Client: The target is an HTH HARE-type domain-containing protein from Actinomycetota.

Target sequence: MKSLRRPHNELKNAMREHLGSLNGGEASIAEIKESVKPIIGTAPDSSYRSALQDKRYFERVKPGVFRLRE

Starting antibody Fv, numbered sequentially along each chain: VH: EVQLVQSGAEVKKPGSSVKVSCKASGYTFTVYAMHWVRQAPGQGLEWIGEILPLSGRTNYNQKFKDRATLTVDKSTSTAYMELSSLRSEDTAVYYCARLGVGILNPDSGSIWGQGTLVTVSS VL: DIQMTQSPSSVSASVGDRVTITCKASQGVSNRFAWYQQKPGKSPKLLIYAASKLASGVPSRFSDSGSGTDFTLTISSLQPEDFATYFCQQAYSTPSTFGGGTKVEIK

Backbone model:
Amino acid sequence: MKSLRRPHNELKNAMREHLGSLNGGEASIAEIKESVKPIIGTAPDSSYRSALQDKRYFERVKPGVFRLRE
Amino acid sequence: EVQLVQSGAEVKKPGSSVKVSCKASGYTFTVYAMHWVRQAPGQGLEWIGEILPLSGRTNYNQKFKDRATLTVDKSTSTAYMELSSLRSEDTAVYYCARLGVGILNPDSGSIWGQGTLVTVSS
Amino acid sequence: DIQMTQSPSSVSASVGDRVTITCKASQGVSNRFAWYQQKPGKSPKLLIYAASKLASGVPSRFSDSGSGTDFTLTISSLQPEDFATYFCQQAYSTPSTFGGGTKVEIK
């Protein structure tokens, strides 16, 4: 399978859409990765970690678990 | 066009079970949680639970945890809600919905099925 | 569970009137709050999401204000097509809960 590098905004938007669909709006990084994979395709773990550092959009609830920042 | 199309109305006896289907189209089924909500005649809305279609992980309203079962069939993009040990109080319209209270994109907002009337009577 | 207390339960108003509907949460719900319109025999329709954002295609006469626990939906100039029942919803915690509804009747 050929992996295509994607812009961080595209990845962040997919992750925000997923989290926004959940009651409570939080999920583990593993769950986020699996849920957006059909849209994004293969992306490195470092891309997800980098995207989740964007404090405009994401808040760490506990180790490995994130939610949308208001 | 994004659509959620539900199975038809059902009439059930107390003590039996019902399984309502919800076929999704027009969007990537596995990205978004599917929610189930019911509305008794003349009443408000009551959240039953949610399911993540890819993993099958569920989160239930504790009121329904022992009687409701949410499942999906990813190959047909179809979600199911089964409610067992039916009582007359379970008479309601049952909705599947993709809820988006916190979503960035307004076009990705709430999408609701047309509803399935389940009538429970002796 | 977070209780959503909605008032009034009904209102009768004329075309052109300003209508306000309130919803009070038993604890803070952040911006995980929405308003829905439901017409007889139809599924709910999203009006406002993330506490303040208008859903696509919703007329600008609809707005909300408030935060935390107290939210107000305003219809600035009531139109005939606004006859419906309105519900608030929190999705901050499980279970998601809805207000009891406000029926808006046009005179």

Consultant: All structures and mutation effects here are inferred from computational predictions, not measured.

Client: What does VH A33V do?

Consultant: VH Ala33 sits against target Ser21 and Leu22, its backbone hydrogen-bonding to Ser21. The mutation is predicted to be damaging. No reliable pose emerges, but branched valine may be too bulky for this close approach.

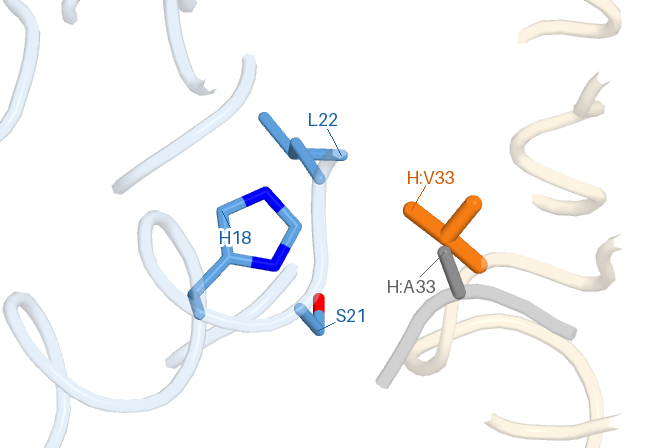
VH A33V beside target His18, Ser21 and Leu22, with the old side chain gray, the new one orange and target residues blue. Only one of the repeated predictions is pictured each time, with dashes for its possible hydrogen bonds; a bond that most other predictions lack is treated as absent in the text.

Client: How about VH L54D/L99D/G102V with VL S93Y?

Consultant: VH Leu54 rests on target Glu34, VH Leu99 and Gly102 graze the area around target Gly20, and the VL Ser93 backbone bonds to target Asn23. This candidate is predicted to be severely damaging. Its placement is uncertain; aspartate might be repelled by target Glu34, but no single mutation can be blamed.

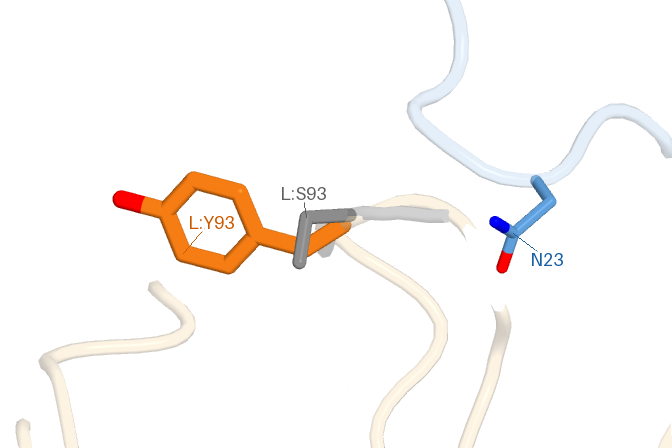
VL S93Y near target Asn23, overlaid on the parent pose.

Client: And VL A91L?

Consultant: VL Ala91, in CDR-L3, shares a backbone-to-backbone hydrogen bond with target Gly24. Leucine is predicted to be highly advantageous and enters the parent sequence. That bond persists, VL Arg32 gains one to the target Gly20 backbone, and VH Leu104 reaches target Asn13. VH Leu52 shifts from target Leu22 to His18, while VH Thr28 and Ile103 leave target Ile39 and Gly20, respectively. The benefit may come from the whole interface resettling.

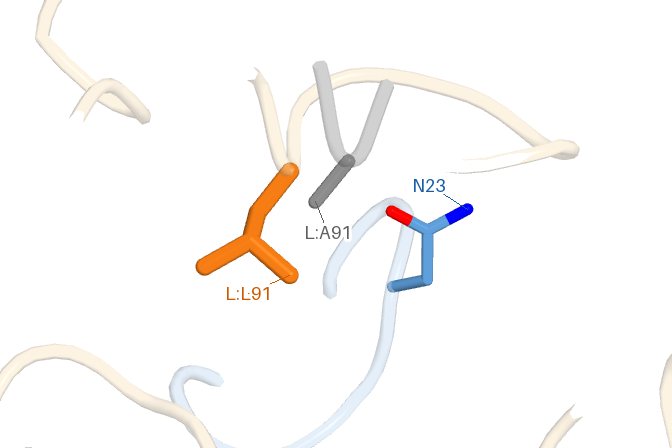
VL A91L beside target Asn23.

Client: What about VH T28H/L52Y/L104V/N105G?

Consultant: VH Thr28 touches target Pro38, and VH Leu52 meets target His18 and Glu31. VH Leu104 contacts target Asn13 and Glu17, the latter also brushed by VH Asn105. The combination is predicted to be very damaging. Without a dependable pose, the cause could lie in any of the VH loops.

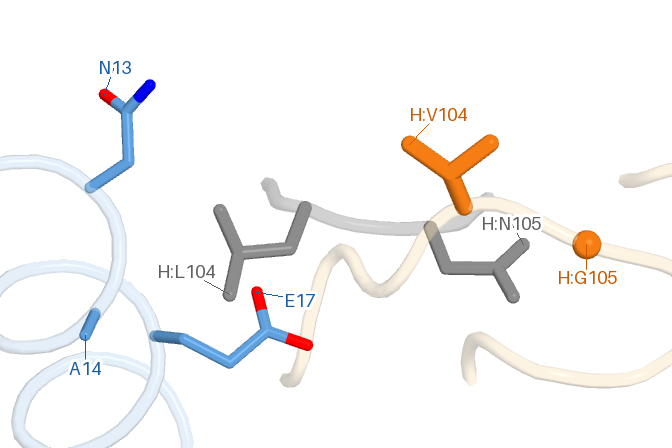
VH L104V/N105G on the parent pose, near target Asn13, Ala14 and Glu17.

Client: How does VH E50R/G102R/L104Y with VL S30G fare?

Consultant: VH Glu50 hydrogen-bonds to the target Asn23 backbone. VH Gly102 and Leu104 lie by target Glu17, and VL Ser30 skims target Glu70. These mutations are predicted to be strongly damaging, and the pose is unresolved. Arginine cannot replace glutamate as a hydrogen-bond acceptor, which may contribute.

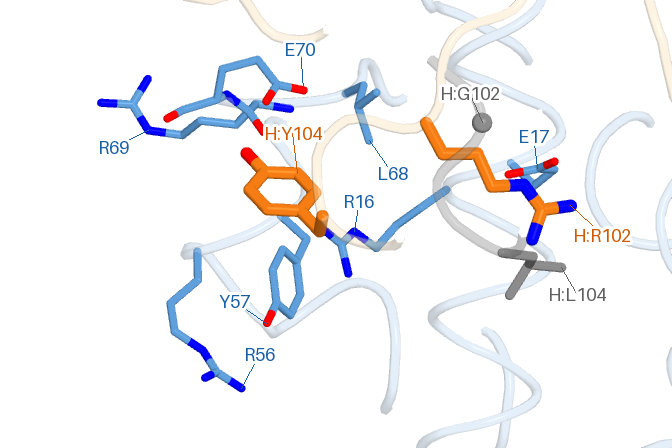
VH G102R/L104Y on the parent pose, with target Arg16, Glu17 and Leu68 among the residues shown.

Client: What does VH A33V do in the current parent sequence?

Consultant: VH Ala33 still bonds to target Ser21 and touches Leu22. Here valine is predicted to be severely damaging. It keeps the Leu22 contact but loses the bond, and VH Tyr32 and His35 also lose interactions with target Ser21. VH Val31 gains contact with target Ser35 and Pro38, suggesting that the extra bulk displaces CDR-H1.

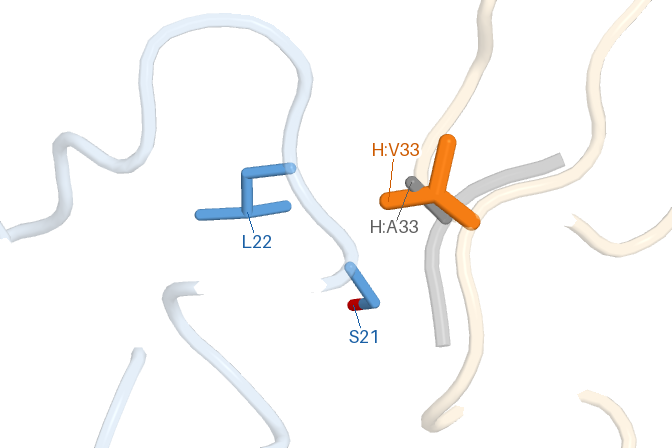
VH A33V with target Ser21 and Leu22.

Client: And VH L99Q/G100T with VL R32Q?

Consultant: VH Leu99 and Gly100 only graze target Gly20 and Ser21, whereas VL Arg32 bonds to the target backbone at Gly20 and Leu22. The candidate is predicted to be damaging. VH Thr100 adds a bond to the target Glu17 backbone, but VL Gln32 merely brushes target Glu70, and VL Ser93 and Thr94 lose their bonds to target Asn23. The VL losses probably outweigh the gain.

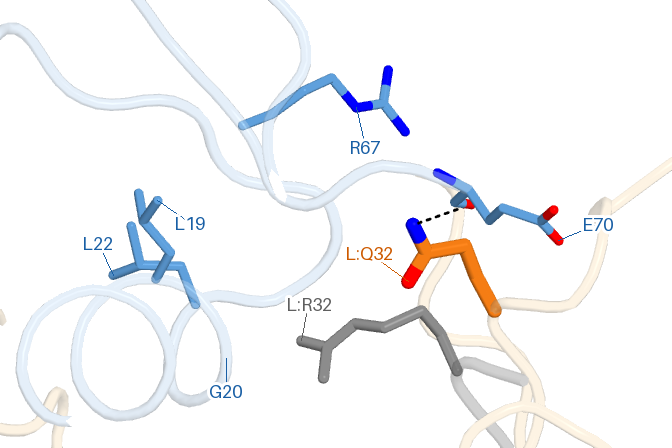
VL R32Q near target Gly20, Leu22 and Glu70.

Client: What happens with VH V31L/L54N and VL Y92S?

Consultant: VH Val31 touches target Ile39 and bonds through its backbone to His18. VH Leu54 meets target Glu34, and VL Tyr92 lies against target Arg67. Together the mutations are predicted to be advantageous, and all join the parent sequence. VH Leu31 keeps the bond and nestles against target His18 and Val36, VH Asn54 still meets Glu34, and VL Ser92 gives up Arg67. Leucine may fill the space between the target's helices better, though its effect is not isolated.

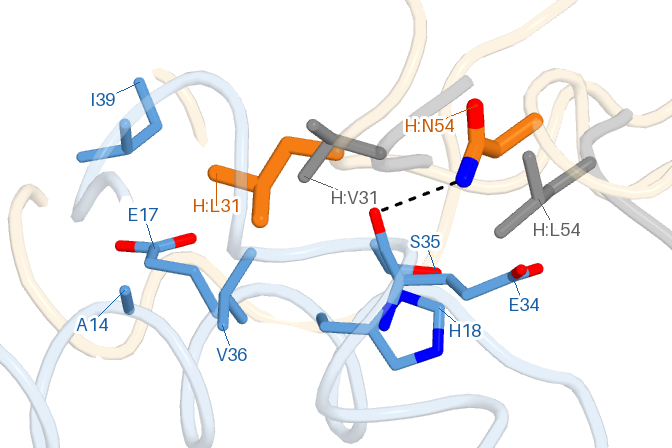
VH V31L/L54N with target His18, Glu34, Val36 and Ile39.

Client: How about VH Y32F/L52F/L104G with VL P95L?

Consultant: VH Tyr32 and Leu104 both touch and hydrogen-bond to target Glu17. VH Leu52 contacts target Leu22 and Glu31, and VL Pro95 skims target Asn23. This set is predicted to be highly damaging. No trustworthy pose results, but removing the tyrosine hydroxyl and the Leu104 side chain could leave target Glu17 poorly supported.

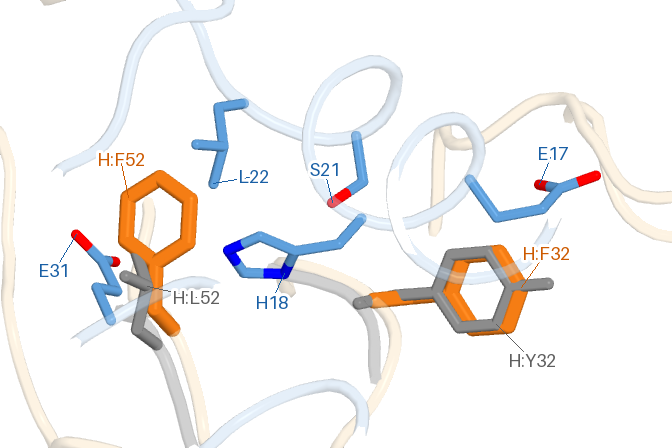
VH Y32F/L52F on the parent pose, near target Glu17, Ser21, Leu22 and Glu31.

Client: And VL S93N alone?

Consultant: VL Ser93 uses its backbone to bond to target Asn23. Asparagine is predicted to be tolerated, with essentially no change, so the parent sequence keeps serine. The bond survives, presumably because either small polar side chain allows the same backbone shape.

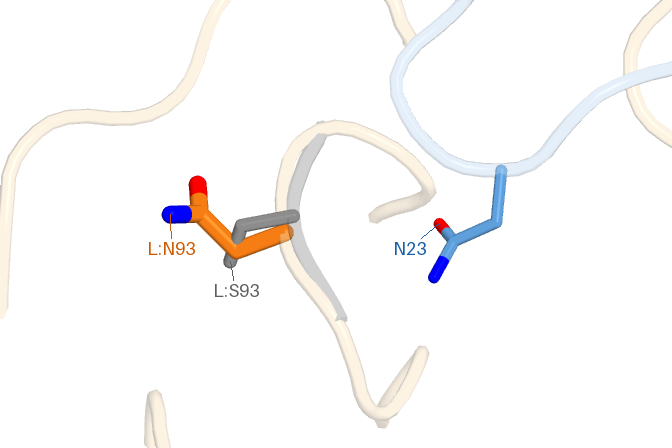
VL S93N beside target Asn23.

Client: What about VH I103N/L104N with VL S30N?

Consultant: In CDR-H3, VH Ile103 lies against target Arg16 and Leu68, and VH Leu104 against target Asn13 and Glu17. VL Ser30 touches target Glu70. The candidate is predicted to be very damaging and cannot be placed reliably. The VH loop may need nonpolar side chains to cover this surface, although the VL mutation could also matter.

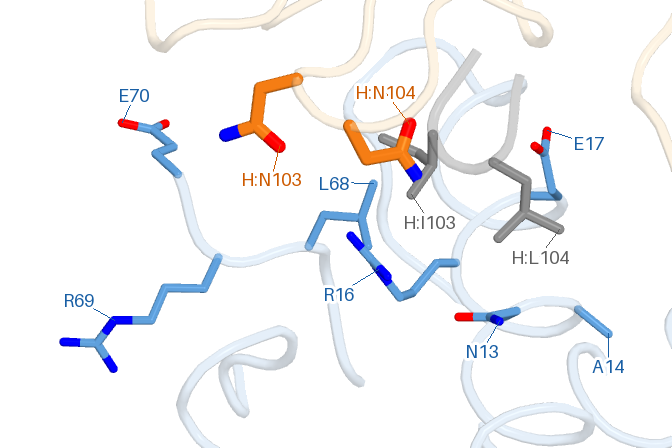
VH I103N/L104N on the parent pose, near target Asn13, Arg16, Glu17 and Leu68.

Client: How does VH L31V with VL R32Y/L91S/S93R compare?

Consultant: VH Leu31 contacts target His18 and Val36. VL Arg32 bonds to target Gly20 and Leu22, VL Leu91 to target Gly24, and VL Ser93 to target Asn23. The combination is predicted to be damaging. VH Val31 returns to target Ile39, and VL Ser91 keeps its backbone bond. VL Tyr32 bonds to the target Leu68 backbone instead, and VL Arg93 loses its bond. A looser hold on the loop around target Asn23 is one plausible cause.

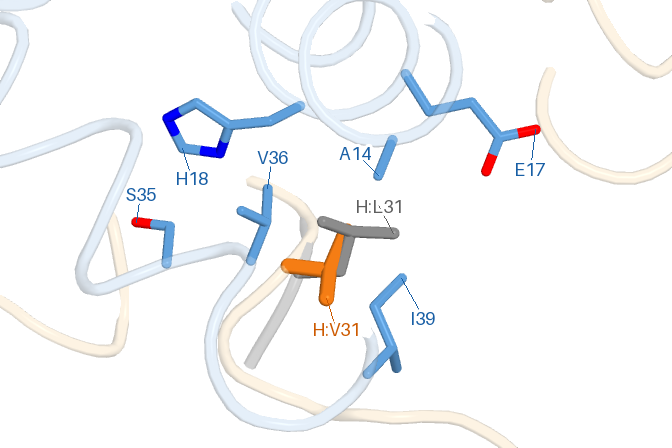
VH L31V with target His18, Val36 and Ile39.

Client: And VH I103F?

Consultant: VH Ile103 rests on target Arg16 and Leu68. Phenylalanine is predicted to be tolerated, performing about equally, and the parent sequence stays unchanged. It keeps those contacts and adds a backbone bond to target Glu17, suggesting room for different large hydrophobic shapes.

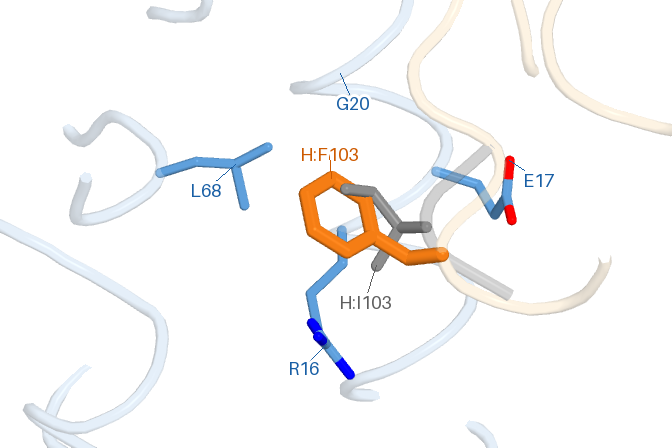
VH I103F near target Arg16, Glu17, Gly20 and Leu68.

Client: What about VH N54G/L104I with VL L91A/S92Y?

Consultant: VH Asn54 touches target Glu34, and VH Leu104 meets target Asn13 and Glu17. VL Leu91 bonds to target Gly24, which VL Ser92 grazes. This candidate is predicted to be advantageous and becomes the parent sequence. VH Ile104 lies across target Arg16 and Glu17, VH Gly54 largely releases Glu34, and VL Ala91 retains the Gly24 bond. VH Thr30 gains a bond to the target Ser35 backbone, while VH Leu31 trades target Val36 for Ala14. Better seating of VH may explain the gain, but the mutations' effects cannot be separated.

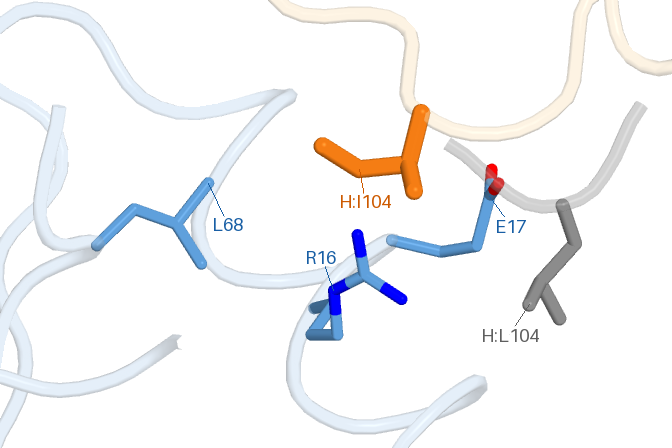
VH L104I near target Arg16, Glu17 and Leu68, with the earlier binder overlaid on the candidate's pose.

Client: What does VH L31D do?

Consultant: VH Leu31 sits among target Ala14, Glu17, His18 and Ile39, its backbone bonded to His18. Aspartate is predicted to be severely damaging. There is no credible pose to inspect, but it probably sacrifices hydrophobic contact while placing a negative charge beside target Glu17.

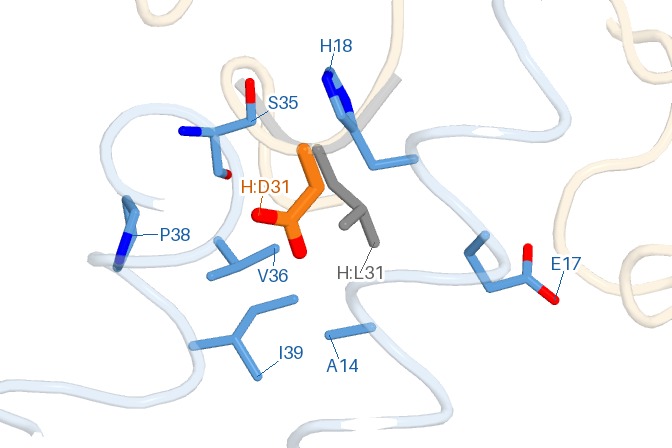
VH L31D on the parent pose, among target Ala14, Glu17, His18 and Ile39.

Client: Which candidate is best overall?

Consultant: The one carrying VH V31L/L54G/L104I, with VL back at its starting sequence. Relative to the start, this combination is predicted to be highly advantageous, and its interface is modelled with confidence.

Its sequence: VH: EVQLVQSGAEVKKPGSSVKVSCKASGYTFTLYAMHWVRQAPGQGLEWIGEILPGSGRTNYNQKFKDRATLTVDKSTSTAYMELSSLRSEDTAVYYCARLGVGIINPDSGSIWGQGTLVTVSS VL: DIQMTQSPSSVSASVGDRVTITCKASQGVSNRFAWYQQKPGKSPKLLIYAASKLASGVPSRFSDSGSGTDFTLTISSLQPEDFATYFCQQAYSTPSTFGGGTKVEIK

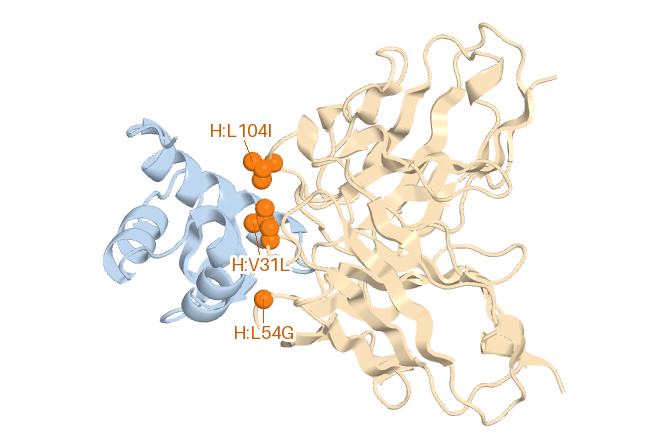
The whole complex, with the target pale blue, the binder pale orange and VH V31L/L54G/L104I marked by orange spheres.

Client: So what does this target want from a binder?

Consultant: Along the target's helices, the predictions favor hydrophobic side chains: leucine at VH 31, isoleucine or phenylalanine at VH 103, and isoleucine or leucine at VH 104. Beside them, VH Tyr32 and Ser108 offer hydrogen bonds to target Glu17, and small VH Ala33 fits against target Ser21.

From target Ser21 to Gly24, they favor a hydrogen-bond network involving VH His35 and Glu50, VL Arg32 and Thr94, and the backbones of VL 91 and 93. Serine or asparagine suits VL 93. At VL 91, leucine helps as a single mutation, yet the best candidate has alanine, so context appears to matter.

The predictions most clearly disfavor valine at VH 33 and aspartate at VH 31. On the weaker evidence of combined mutations, they also argue against making VH 103 and 104 polar or replacing VH Glu50 or VL Arg32.